# Designing a Minibinder for FKBP53: Reading an Interface One Mutation at a Time

## The target and its site

The target is FKBP53 from *Arabidopsis thaliana*, a peptidyl-prolyl cis-trans isomerase; the chain used here may be a single domain of it.

Target sequence: SQVRTYPNGLIVEELSMGKPNGKRADPGKTVSVRYIGKLQKNGKIFDSNIGKSPFKFRLGIGSVIKGWDVGVNGMRVGDKRKLTIPPSMGYGVKGAGGQIPPNSWLTFDVELINVQLEHHHHHH

Everything below is computed, not measured: the complexes are predicted structures, and binding is judged from how favorable their interfaces look.

The site is a pocket rich in aromatic residues. Target Tyr35, Phe46, Phe55, Trp68, Tyr91 and Phe108 supply flat, mostly greasy surfaces, and Ile65 and Ile100 add more nonpolar area. Around them lie exposed backbone and positively charged lysines, notably Lys56 and Lys94. Such a site can offer a binder three things: rings to pack against, backbone to hydrogen bond with, and positive charge to pair with acids.

## The starting design

The binder is a 64-residue minibinder.

Starting sequence: PGYPFMIPLDGEDDSEPVAAFIKIIENADKDMLDQVRNNIDIYSGELTPESLERLRALVREKER

Co-folded model of the target and the binder:
Amino acid sequence: SQVRTYPNGLIVEELSMGKPNGKRADPGKTVSVRYIGKLQKNGKIFDSNIGKSPFKFRLGIGSVIKGWDVGVNGMRVGDKRKLTIPPSMGYGVKGAGGQIPPNSWLTFDVELINVQLEHHHHHH
Amino acid sequence: PGYPFMIPLDGEDDSEPVAAFIKIIENADKDMLDQVRNNIDIYSGELTPESLERLRALVREKER
């Protein structure tokens, strides 16, 4: 499997590949994912949508943590990746929501479920 | 479910998180509304009661 390591500590590992001709997650597209998020330090799950509706977001616009905007980019439907996310690309020095302490490194197992095309320009 | 949304918490009040939630709600379609509600609930302790009700009302309007 391929592993990409970035200078700031982000690691993107391809766990398994979907169909080679599957729809690709590109910036500007709305994507749906299944995931398990854990604190790296102790493996504690802080969030997951396994067994629930997929999580939907628009890729590449900063609506999700930076590690996701980078780590989901280029997935094709059915791909599974493990993301190791430094605090600077996660929730930083402040943490989040009571479940994520300050300066937390995170891991996510992410599966791309679907990709929607960006809406076309409206015409008058 | 909903932690991955980027909700800024660096400010002295809830103006930044409220603005972020409004953008998320404005860009959501109907099948995203459960995840938006969950995200609001995750961060509800960072919101004034007025802001919380405002955001929940916006979600209800979109669901209609």
């Amino acid at each position: 499997s391929q592993v990409r390591t970035y200078p700031n500590g982000l690691i993107v590992e391809e766990l398994s590949m979907g169909k080679p001709n599957g729809k690709r997650a590109d910036p500007g597209k709305t994507v749906s994912v299944r995931y398990i998020g854990k604190l790296q330090k102790n493996g504690k799950i802080f969030d997951s949508n396994i067994g629930k509706s997929p999580f939907k977001f628009r890729l590449g616009i900063g609506s999700v943590i930076k590690g996701w905007d980078v780590g989901v980019n280029g997935m094709r439907v059915g791909d599974k990746r493990k993301l190791t996310i430094p605090p600077s690309m996660g929730y930083g020095v402040k943490g989040a929501g009571g479940q994520i302490p300050p300066n937390s490194w995170l891991t996510f197992d992410v599966e791309l479920i679907n990709v929607q095309l960006e809406h076309h320009h409206h015409h008058h | 479910p909903g932690y991955p949304f980027m909700i800024p918490l660096d400010g002295e009040d809830d103006s930044e998180p409220v603005a972020a939630f409004i953008k998320i709600i404005e860009n959501a379609d109907k099948d995203m509304l459960d995840q938006v509600r969950n995200n609001i609930d995750i961060y509800s302790g960072e919101l004034t009661p007025e802001s919380l009700e405002r955001l929940r009302a916006l979600v209800r309007e979109k669901e209609r």

Its N-terminal loop does much of the work. Binder Tyr3 packs among target Phe46, Asp47, Ala96, Gly97, Gln99 and Ile100, and its side chain hydrogen bonds to the backbone of Gly97. Pro4 sits against Tyr35, Phe55 and Trp68, Phe5 covers Phe55, and Met6 rests on Val64. Further along, Asp29 and Asp31 form salt bridges with Lys56, while helix 2 adds Met32, Gln35 and Tyr43.

Each step changes the current lead, and a change is carried forward only if the result is predicted to bind better.

## Step 1: Phe5→Met / Asp10→Glu / Asp29→Gln

Phe5, in the N-terminal loop, packs on target Phe55. Asp10 lies at the edge of contact with Lys94, and Asp29 pairs with Lys56. The mutations remove a ring, lengthen an acid and neutralize another acid.

As a variant of the current lead, the triple mutant is a weaker predicted binder, so it is dropped. The model gives no trustworthy placement for the new side chains. Losing the negative charge opposite Lys56 may contribute, but the three changes cannot be separated.

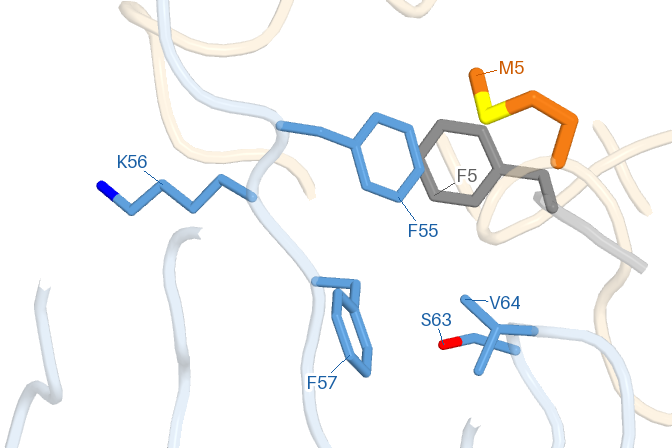
Phe5→Met laid onto the earlier design's pose, near target Phe55, Lys56 and Val64; the old side chain is gray, the new one orange and the target blue. Throughout, dashed lines are the polar contacts of just the one model drawn; some don't hold up in repeat predictions, and the text doesn't count them.

## Step 2: Met32→Glu

Met32, on helix 2, lies against target Lys56. Glutamate swaps its nonpolar side chain for a negatively charged one, beside a positive charge.

In this model, the mutation appears to leave the binder worse at binding the target, and the current lead stays. Glu32 has no reliable modeled position, so no new salt bridge can be claimed. Perhaps the nonpolar cover from methionine matters more here than another acid.

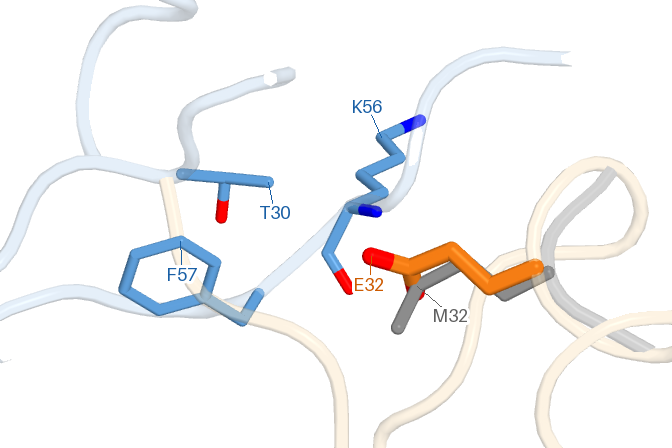
Met32→Glu laid onto the earlier design's pose, with target Thr30, Lys56 and Phe57.

## Step 3: Phe5→Asn

This step returns to Phe5 and its packing on target Phe55, now with a single mutation. Asparagine is smaller, polar and has no ring.

When Phe5→Asn is modeled, the complex is predicted to be destabilized, and the mutation is not kept. No dependable contacts can be read for Asn5. A likely reason is that a small polar group is a poor substitute for an aromatic one against Phe55.

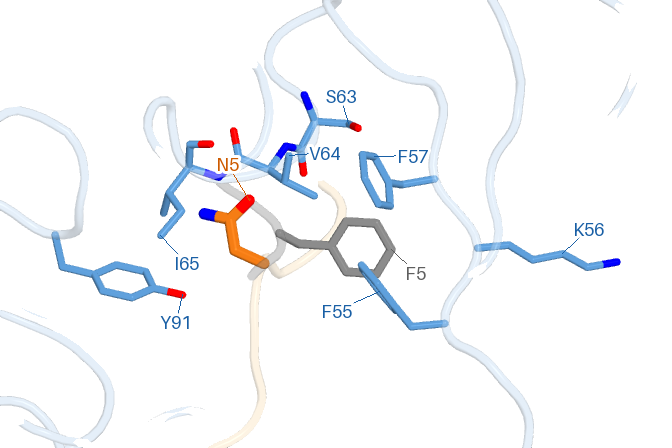
Phe5→Asn, with target Phe55, Val64, Ile65 and Tyr91 among the residues drawn.

## Step 4: Leu9→Met / Gln35→Arg / Ile42→Phe

Leu9, in the loop, packs on target Lys94 and hydrogen bonds to it through its backbone. Gln35, on helix 2, packs on Phe55 and Lys56, and its side chain hydrogen bonds to the backbone of Lys56. Ile42, also on helix 2, only grazes Gly97.

Carrying these mutations, the binder forms a predicted interaction weaker than that of the current lead, which therefore stands. None of the three new side chains is placed with confidence. Arginine brings positive charge close to Lys56, a plausible source of repulsion, though the other two changes may share the cost.

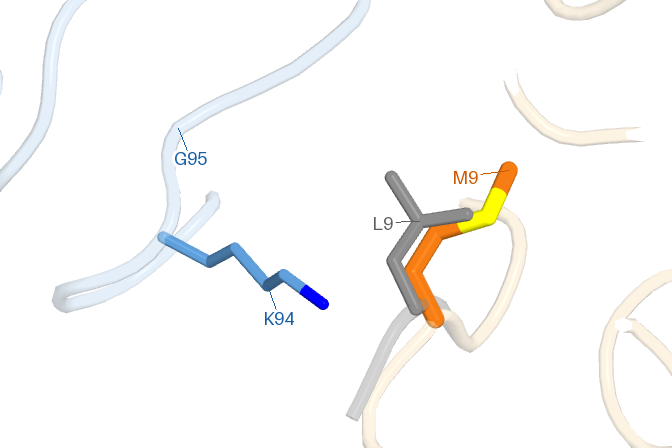
Leu9→Met laid onto the earlier design's pose, with target Lys94 and Gly95.

## Step 5: Pro4→Tyr / Gly11→Tyr / Ile42→Asn

Pro4 packs on target Tyr35, Phe55 and Trp68, and shares a backbone-to-backbone hydrogen bond with Ile65. Gly11 sits near Lys94, and Ile42 near Gly97, both with slight contact.

As a variant of the current lead, this combination is a weaker predicted binder and is set aside. The new contacts cannot be read with any certainty. Tyrosine is much bulkier than proline and may not fit in its place, but this test does not isolate position 4.

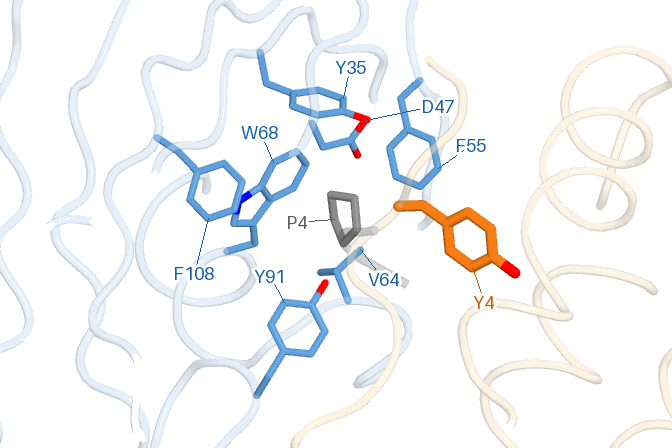
Pro4→Tyr, with target Tyr35, Phe55, Trp68 and Phe108 among the residues drawn.

## Step 6: Phe5→Gln

Phe5 still packs on target Phe55. Glutamine is longer than the asparagine of step 3, but equally uncharged and polar.

In this model, Phe5→Gln appears to leave the binder worse at binding the target, and Phe5 remains. The position of Gln5 is too uncertain to interpret. The extra length does not rescue the change, which fits the idea that the missing ring is the problem.

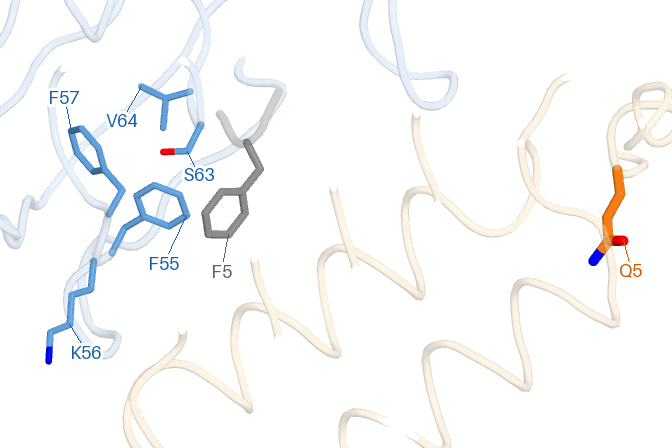
Phe5→Gln laid onto the earlier design's pose, with target Phe55, Lys56, Ser63 and Val64 among the residues drawn.

## Step 7: Asn39→Ala

Asn39 is on helix 2 and has no lasting contact with the target. Alanine removes its polar side-chain group.

When Asn39→Ala is modeled, the complex is predicted to be greatly stabilized, and this variant becomes the current lead. Ala39 touches nothing on the target either. The differences appear elsewhere: binder Pro1 now packs on Asn49 and Lys52, and Tyr3 adds Tyr91. Alanine generally favors helices, so a steadier helix 2 is possible, but the contacts do not show how the effect would reach the loop.

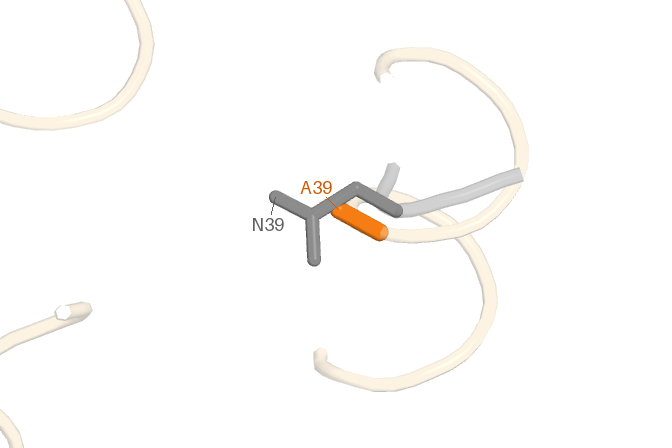
Asn39→Ala on helix 2, where no target residue is close enough to be drawn.

## Step 8: Asp31→Leu

Asp31, on helix 2, forms a salt bridge with target Lys56. Leucine is similar in size but nonpolar and uncharged.

Carrying Asp31→Leu, the binder forms a predicted interaction weaker than that of the current lead, so Asp31 is retained. Leu31 makes only marginal contact with Lys56. The simplest inference is that the lost charge pairing is not repaid by greasy surface.

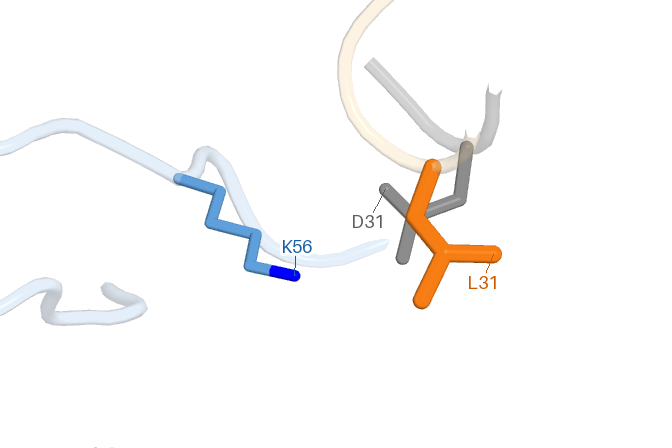
Asp31→Leu beside target Lys56.

## Step 9: Pro4→Gln / Asp29→Asn / Met32→Phe

Pro4 packs on target Tyr35, Phe55 and Trp68 and bonds to Ile65 through its backbone. Asp29 pairs with Lys56, and Met32 lies against the same lysine.

As a variant of the current lead, the triple mutant is a far weaker predicted binder, and it is rejected. None of the replacements settles into a believable position. Two of the changes suggest a cost, a polar group among aromatic residues and a lost charge by Lys56, but their shares are unknown.

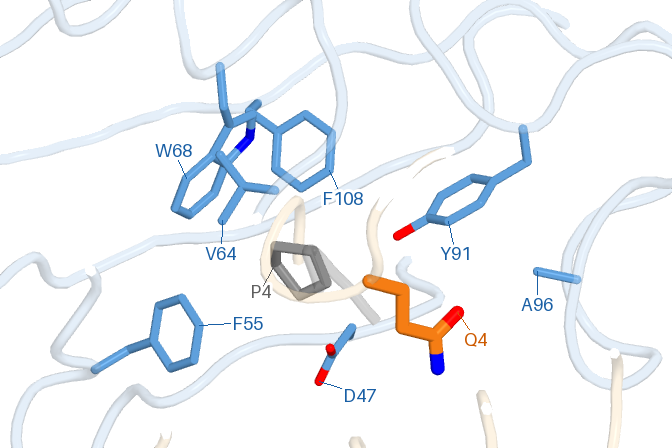
Pro4→Gln, with target Phe55, Trp68, Tyr91 and Phe108 among the residues drawn.

## Step 10: Tyr3→Pro

Tyr3 now packs on target Phe46, Asp47, Tyr91, Ala96, Gly97, Gln99 and Ile100. Its backbone hydrogen bonds to Asp47 and Tyr91, and its side chain to the backbone of Gln99. Proline has neither the ring nor the hydroxyl.

In this model, Tyr3→Pro appears to leave the binder worse at binding the target, so Tyr3 stays. Pro3 packs only on Phe55. Pro1 loses Asn49 and Lys52, and Gly2 loses its backbone bond to Asp47. New contacts from Pro4, Ile24 and Asn27 seem not to compensate for the missing aromatic side chain.

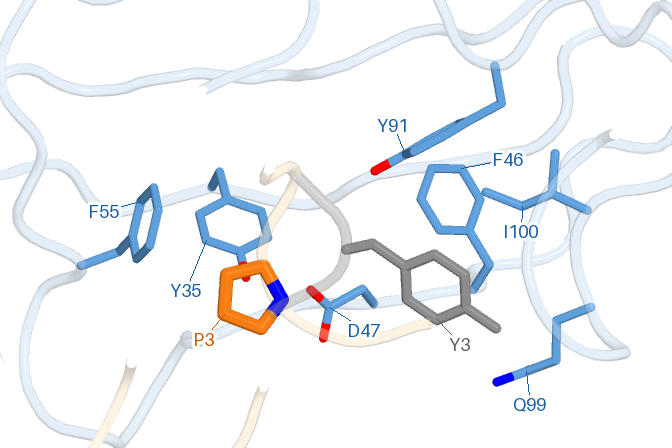
Tyr3→Pro, with target Phe46, Asp47, Phe55, Tyr91 and Gln99 among the residues drawn.

## Step 11: Tyr3→Phe

The same tyrosine is tested more gently. Phenylalanine keeps the ring and removes only the hydroxyl.

When Tyr3→Phe is modeled, the complex is predicted to be destabilized, and the mutation is discarded. Phe3 keeps its backbone bonds to target Asp47 and Tyr91 and much of the packing, but loses the side-chain bond to Gln99's backbone and the packing on Tyr91 and Gln99. The hydroxyl therefore appears to earn its place.

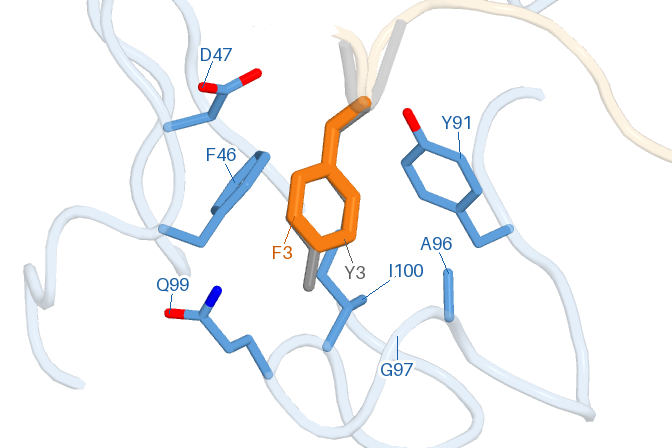
Tyr3→Phe, with target Phe46, Asp47, Tyr91, Gln99 and Ile100 among the residues drawn.

## Step 12: Phe5→Tyr

Phe5 packs on target Phe55. Tyrosine preserves the ring and adds a hydroxyl, the reverse of the previous change.

Carrying Phe5→Tyr, the binder forms a predicted interaction stronger than that of the current lead, and takes over as lead. Tyr5 still packs on Phe55, with no new contact listed for it. Keeping the ring fits the earlier results at this position, but the contacts do not explain the added benefit.

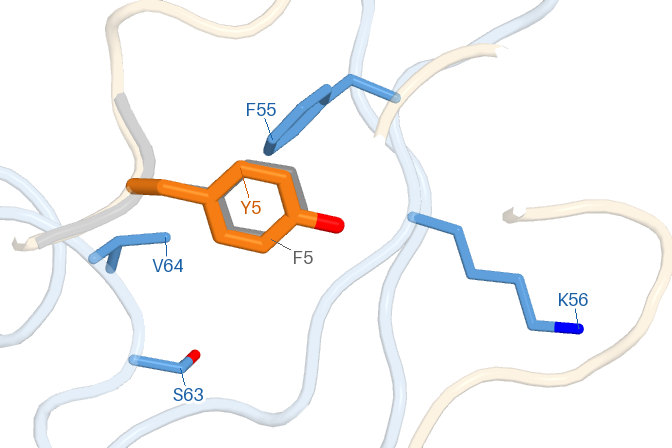
Phe5→Tyr, with target Phe55, Lys56, Ser63 and Val64.

## Step 13: Tyr3→Gln / Pro4→Met / Met6→His

Three loop neighbors change together. Tyr3 fills its aromatic pocket and bonds to target backbone at Gly98 and Gln99. Pro4 packs on Tyr35, Phe55 and Trp68, while Met6 packs on Val64 and Ile65 and shares a backbone bond with Ser63.

As a variant of the current lead, the triple mutant is a far weaker predicted binder, and the lead is unchanged. The binder shifts on the target. Gln3 keeps its backbone bonds but packs only on Asp47; Met4 keeps the proline's contacts and adds Phe108; His6 loses Ile65. The lost ring at position 3 is a plausible contributor, not a proven one.

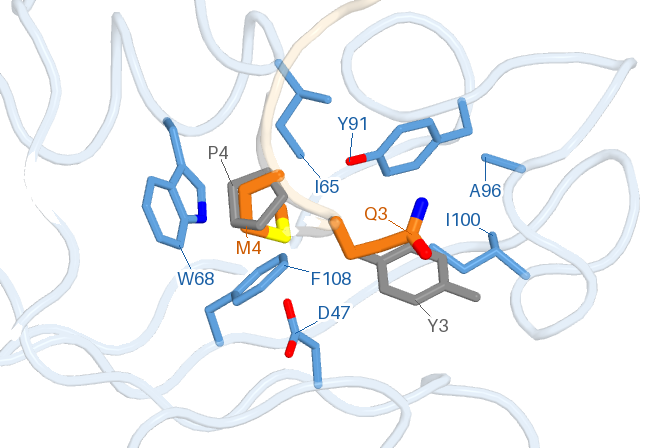
Tyr3→Gln and Pro4→Met, with target Asp47, Trp68, Tyr91 and Phe108 among the residues drawn.

## Step 14: Tyr3→Met / Tyr5→Met / Asp29→Lys

Tyr3 and Tyr5 both use rings against the target, the second on Phe55. Asp29 pairs with Lys56. The mutations remove both rings and reverse a charge.

In this model, the combination appears to leave the binder much worse at binding the target, and it goes no further. The new side chains have no dependable placement. Lysine facing Lys56 should repel it, yet the lost rings could matter as much.

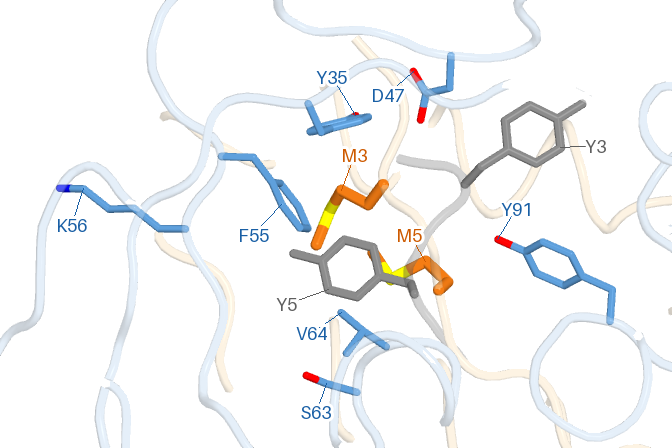
Tyr3→Met and Tyr5→Met, with target Asp47, Phe55, Lys56 and Tyr91 among the residues drawn.

## Step 15: Pro1→Met / Asn38→Ser / Glu53→Ala

Pro1, at the start of the loop, packs on target Tyr35, Asn49 and Lys52. Asn38 on helix 2 and Glu53 on helix 3 have no lasting target contact.

When these mutations are modeled together, the complex is predicted to be stabilized, and the triple mutant becomes the current lead. Met1 packs on Asn49 and Phe55, and its backbone hydrogen bonds to Asp47. Its flexible nonpolar side chain may suit Phe55, but the two distant changes could also contribute.

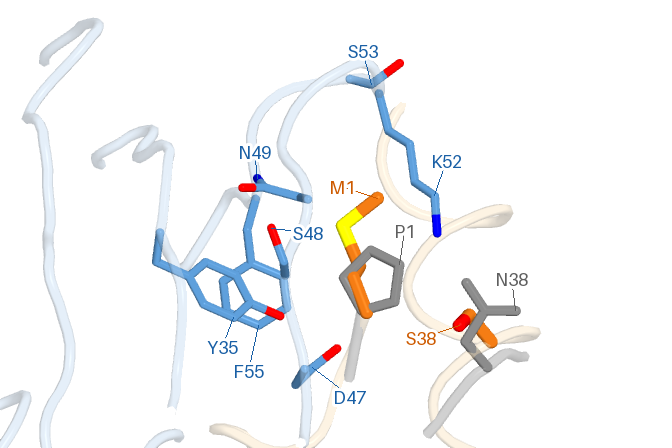
Pro1→Met and Asn38→Ser, with target Asp47, Asn49, Lys52 and Phe55 among the residues drawn.

## Step 16: Tyr3→Gln

Glutamine at position 3 is now tested alone. Tyr3 packs on target Phe46, Asp47, Tyr91, Ala96, Gly97 and Ile100, with its side chain bonded to the backbone of Gln99.

Carrying Tyr3→Gln, the binder forms a predicted interaction far weaker than that of the current lead, so Tyr3 is kept. Gln3 retains both backbone bonds but packs only on Phe55. The pose shifts, Met1 loses its packing, and new bonds from Lys23 and Asn27 do not make up the difference. Hydrogen-bonding ability without a ring seems insufficient here.

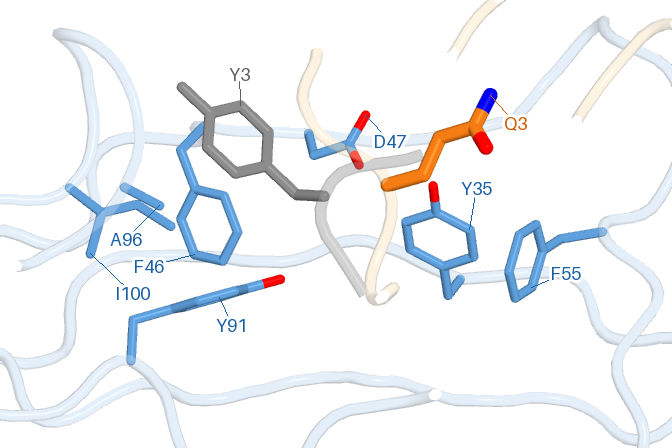
Tyr3→Gln, with target Phe46, Asp47, Phe55, Tyr91 and Ile100 among the residues drawn.

## Step 17: Pro17→Ala

Pro17, on helix 1, has no lasting target contact. Alanine is smaller and less rigid.

As a variant of the current lead, Pro17→Ala is a weaker predicted binder and is not adopted. Ala17 also touches nothing, but the pose shifts: Met1 loses Asn49 and Phe55, and Gly2 loses its backbone bond to Tyr35, while Tyr3, Tyr5 and Lys23 gain contacts. Proline's rigidity may help hold the binder's shape, though the contacts cannot confirm it.

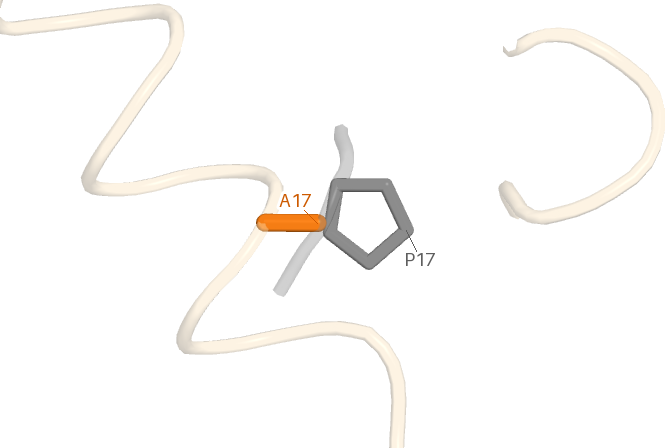
Pro17→Ala on helix 1, where no target residue is close enough to be drawn.

## Step 18: Ile40→Leu

Ile40, on helix 2, has no lasting contact with the target. Leucine is equally nonpolar and the same size, but branches differently.

In this model, Ile40→Leu appears to leave the binder much worse at binding the target, and Ile40 stays. Leu40 is not placed reliably. A change in packing within the binder is possible, but the interface does not explain so large an effect.

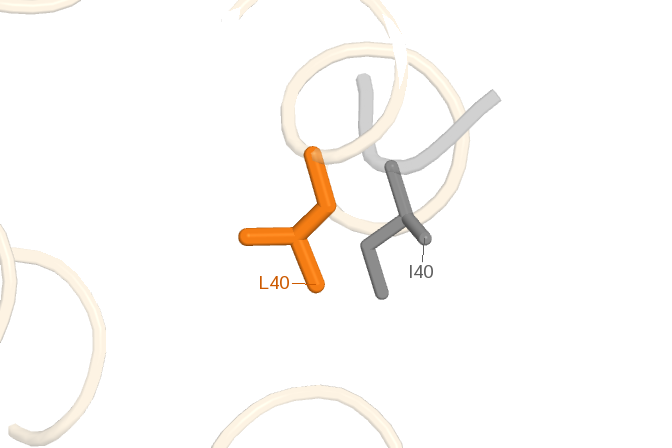
Ile40→Leu on helix 2, where no target residue is close enough to be drawn.

## The final design

The best design overall is the lead from step 15. It combines Asn39→Ala, Phe5→Tyr and Pro1→Met / Asn38→Ser / Glu53→Ala, and is predicted to bind far better than the starting design.

Final sequence: MGYPYMIPLDGEDDSEPVAAFIKIIENADKDMLDQVRSAIDIYSGELTPESLARLRALVREKER

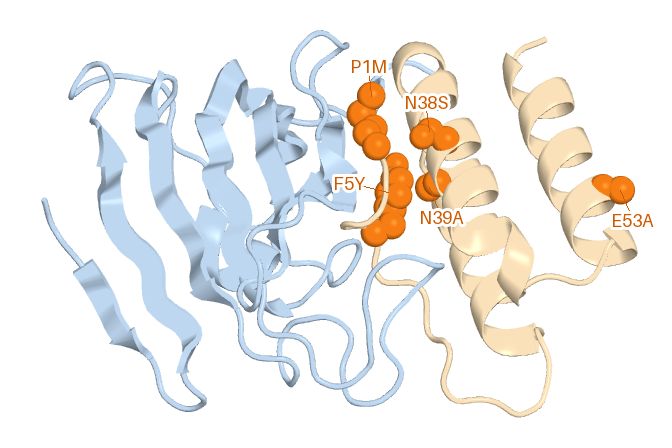
The whole final complex, with the target pale blue, the binder pale orange and the side chains that differ from the start shown as orange spheres.

## What this target wants from a binder

The predictions favor an N-terminal loop that places aromatic side chains in the pocket. Position 3 is the clearest case: it wants tyrosine, ring and hydroxyl together. Phenylalanine, proline and glutamine each fall short when tested alone. Position 5 also wants a ring against target Phe55, with tyrosine preferred to phenylalanine; asparagine and glutamine are poor choices.

Proline at position 4 is worth keeping, though its replacements were tested only alongside other changes. Methionine at position 1 belongs to a helpful combination, so its own value is unproven.

Near target Lys56, the predictions favor acids. Asp31 has direct support; Asp29 has only combined evidence. More acid is not always better, since glutamate does not improve on Met32. Avoid placing positive charge here, a caution resting on chemistry and on combined mutations.

Finally, residues that never touch the target still matter. Alanine at position 39 is strongly favored, while Pro17 and Ile40 are best left alone, even though the contacts do not fully explain why.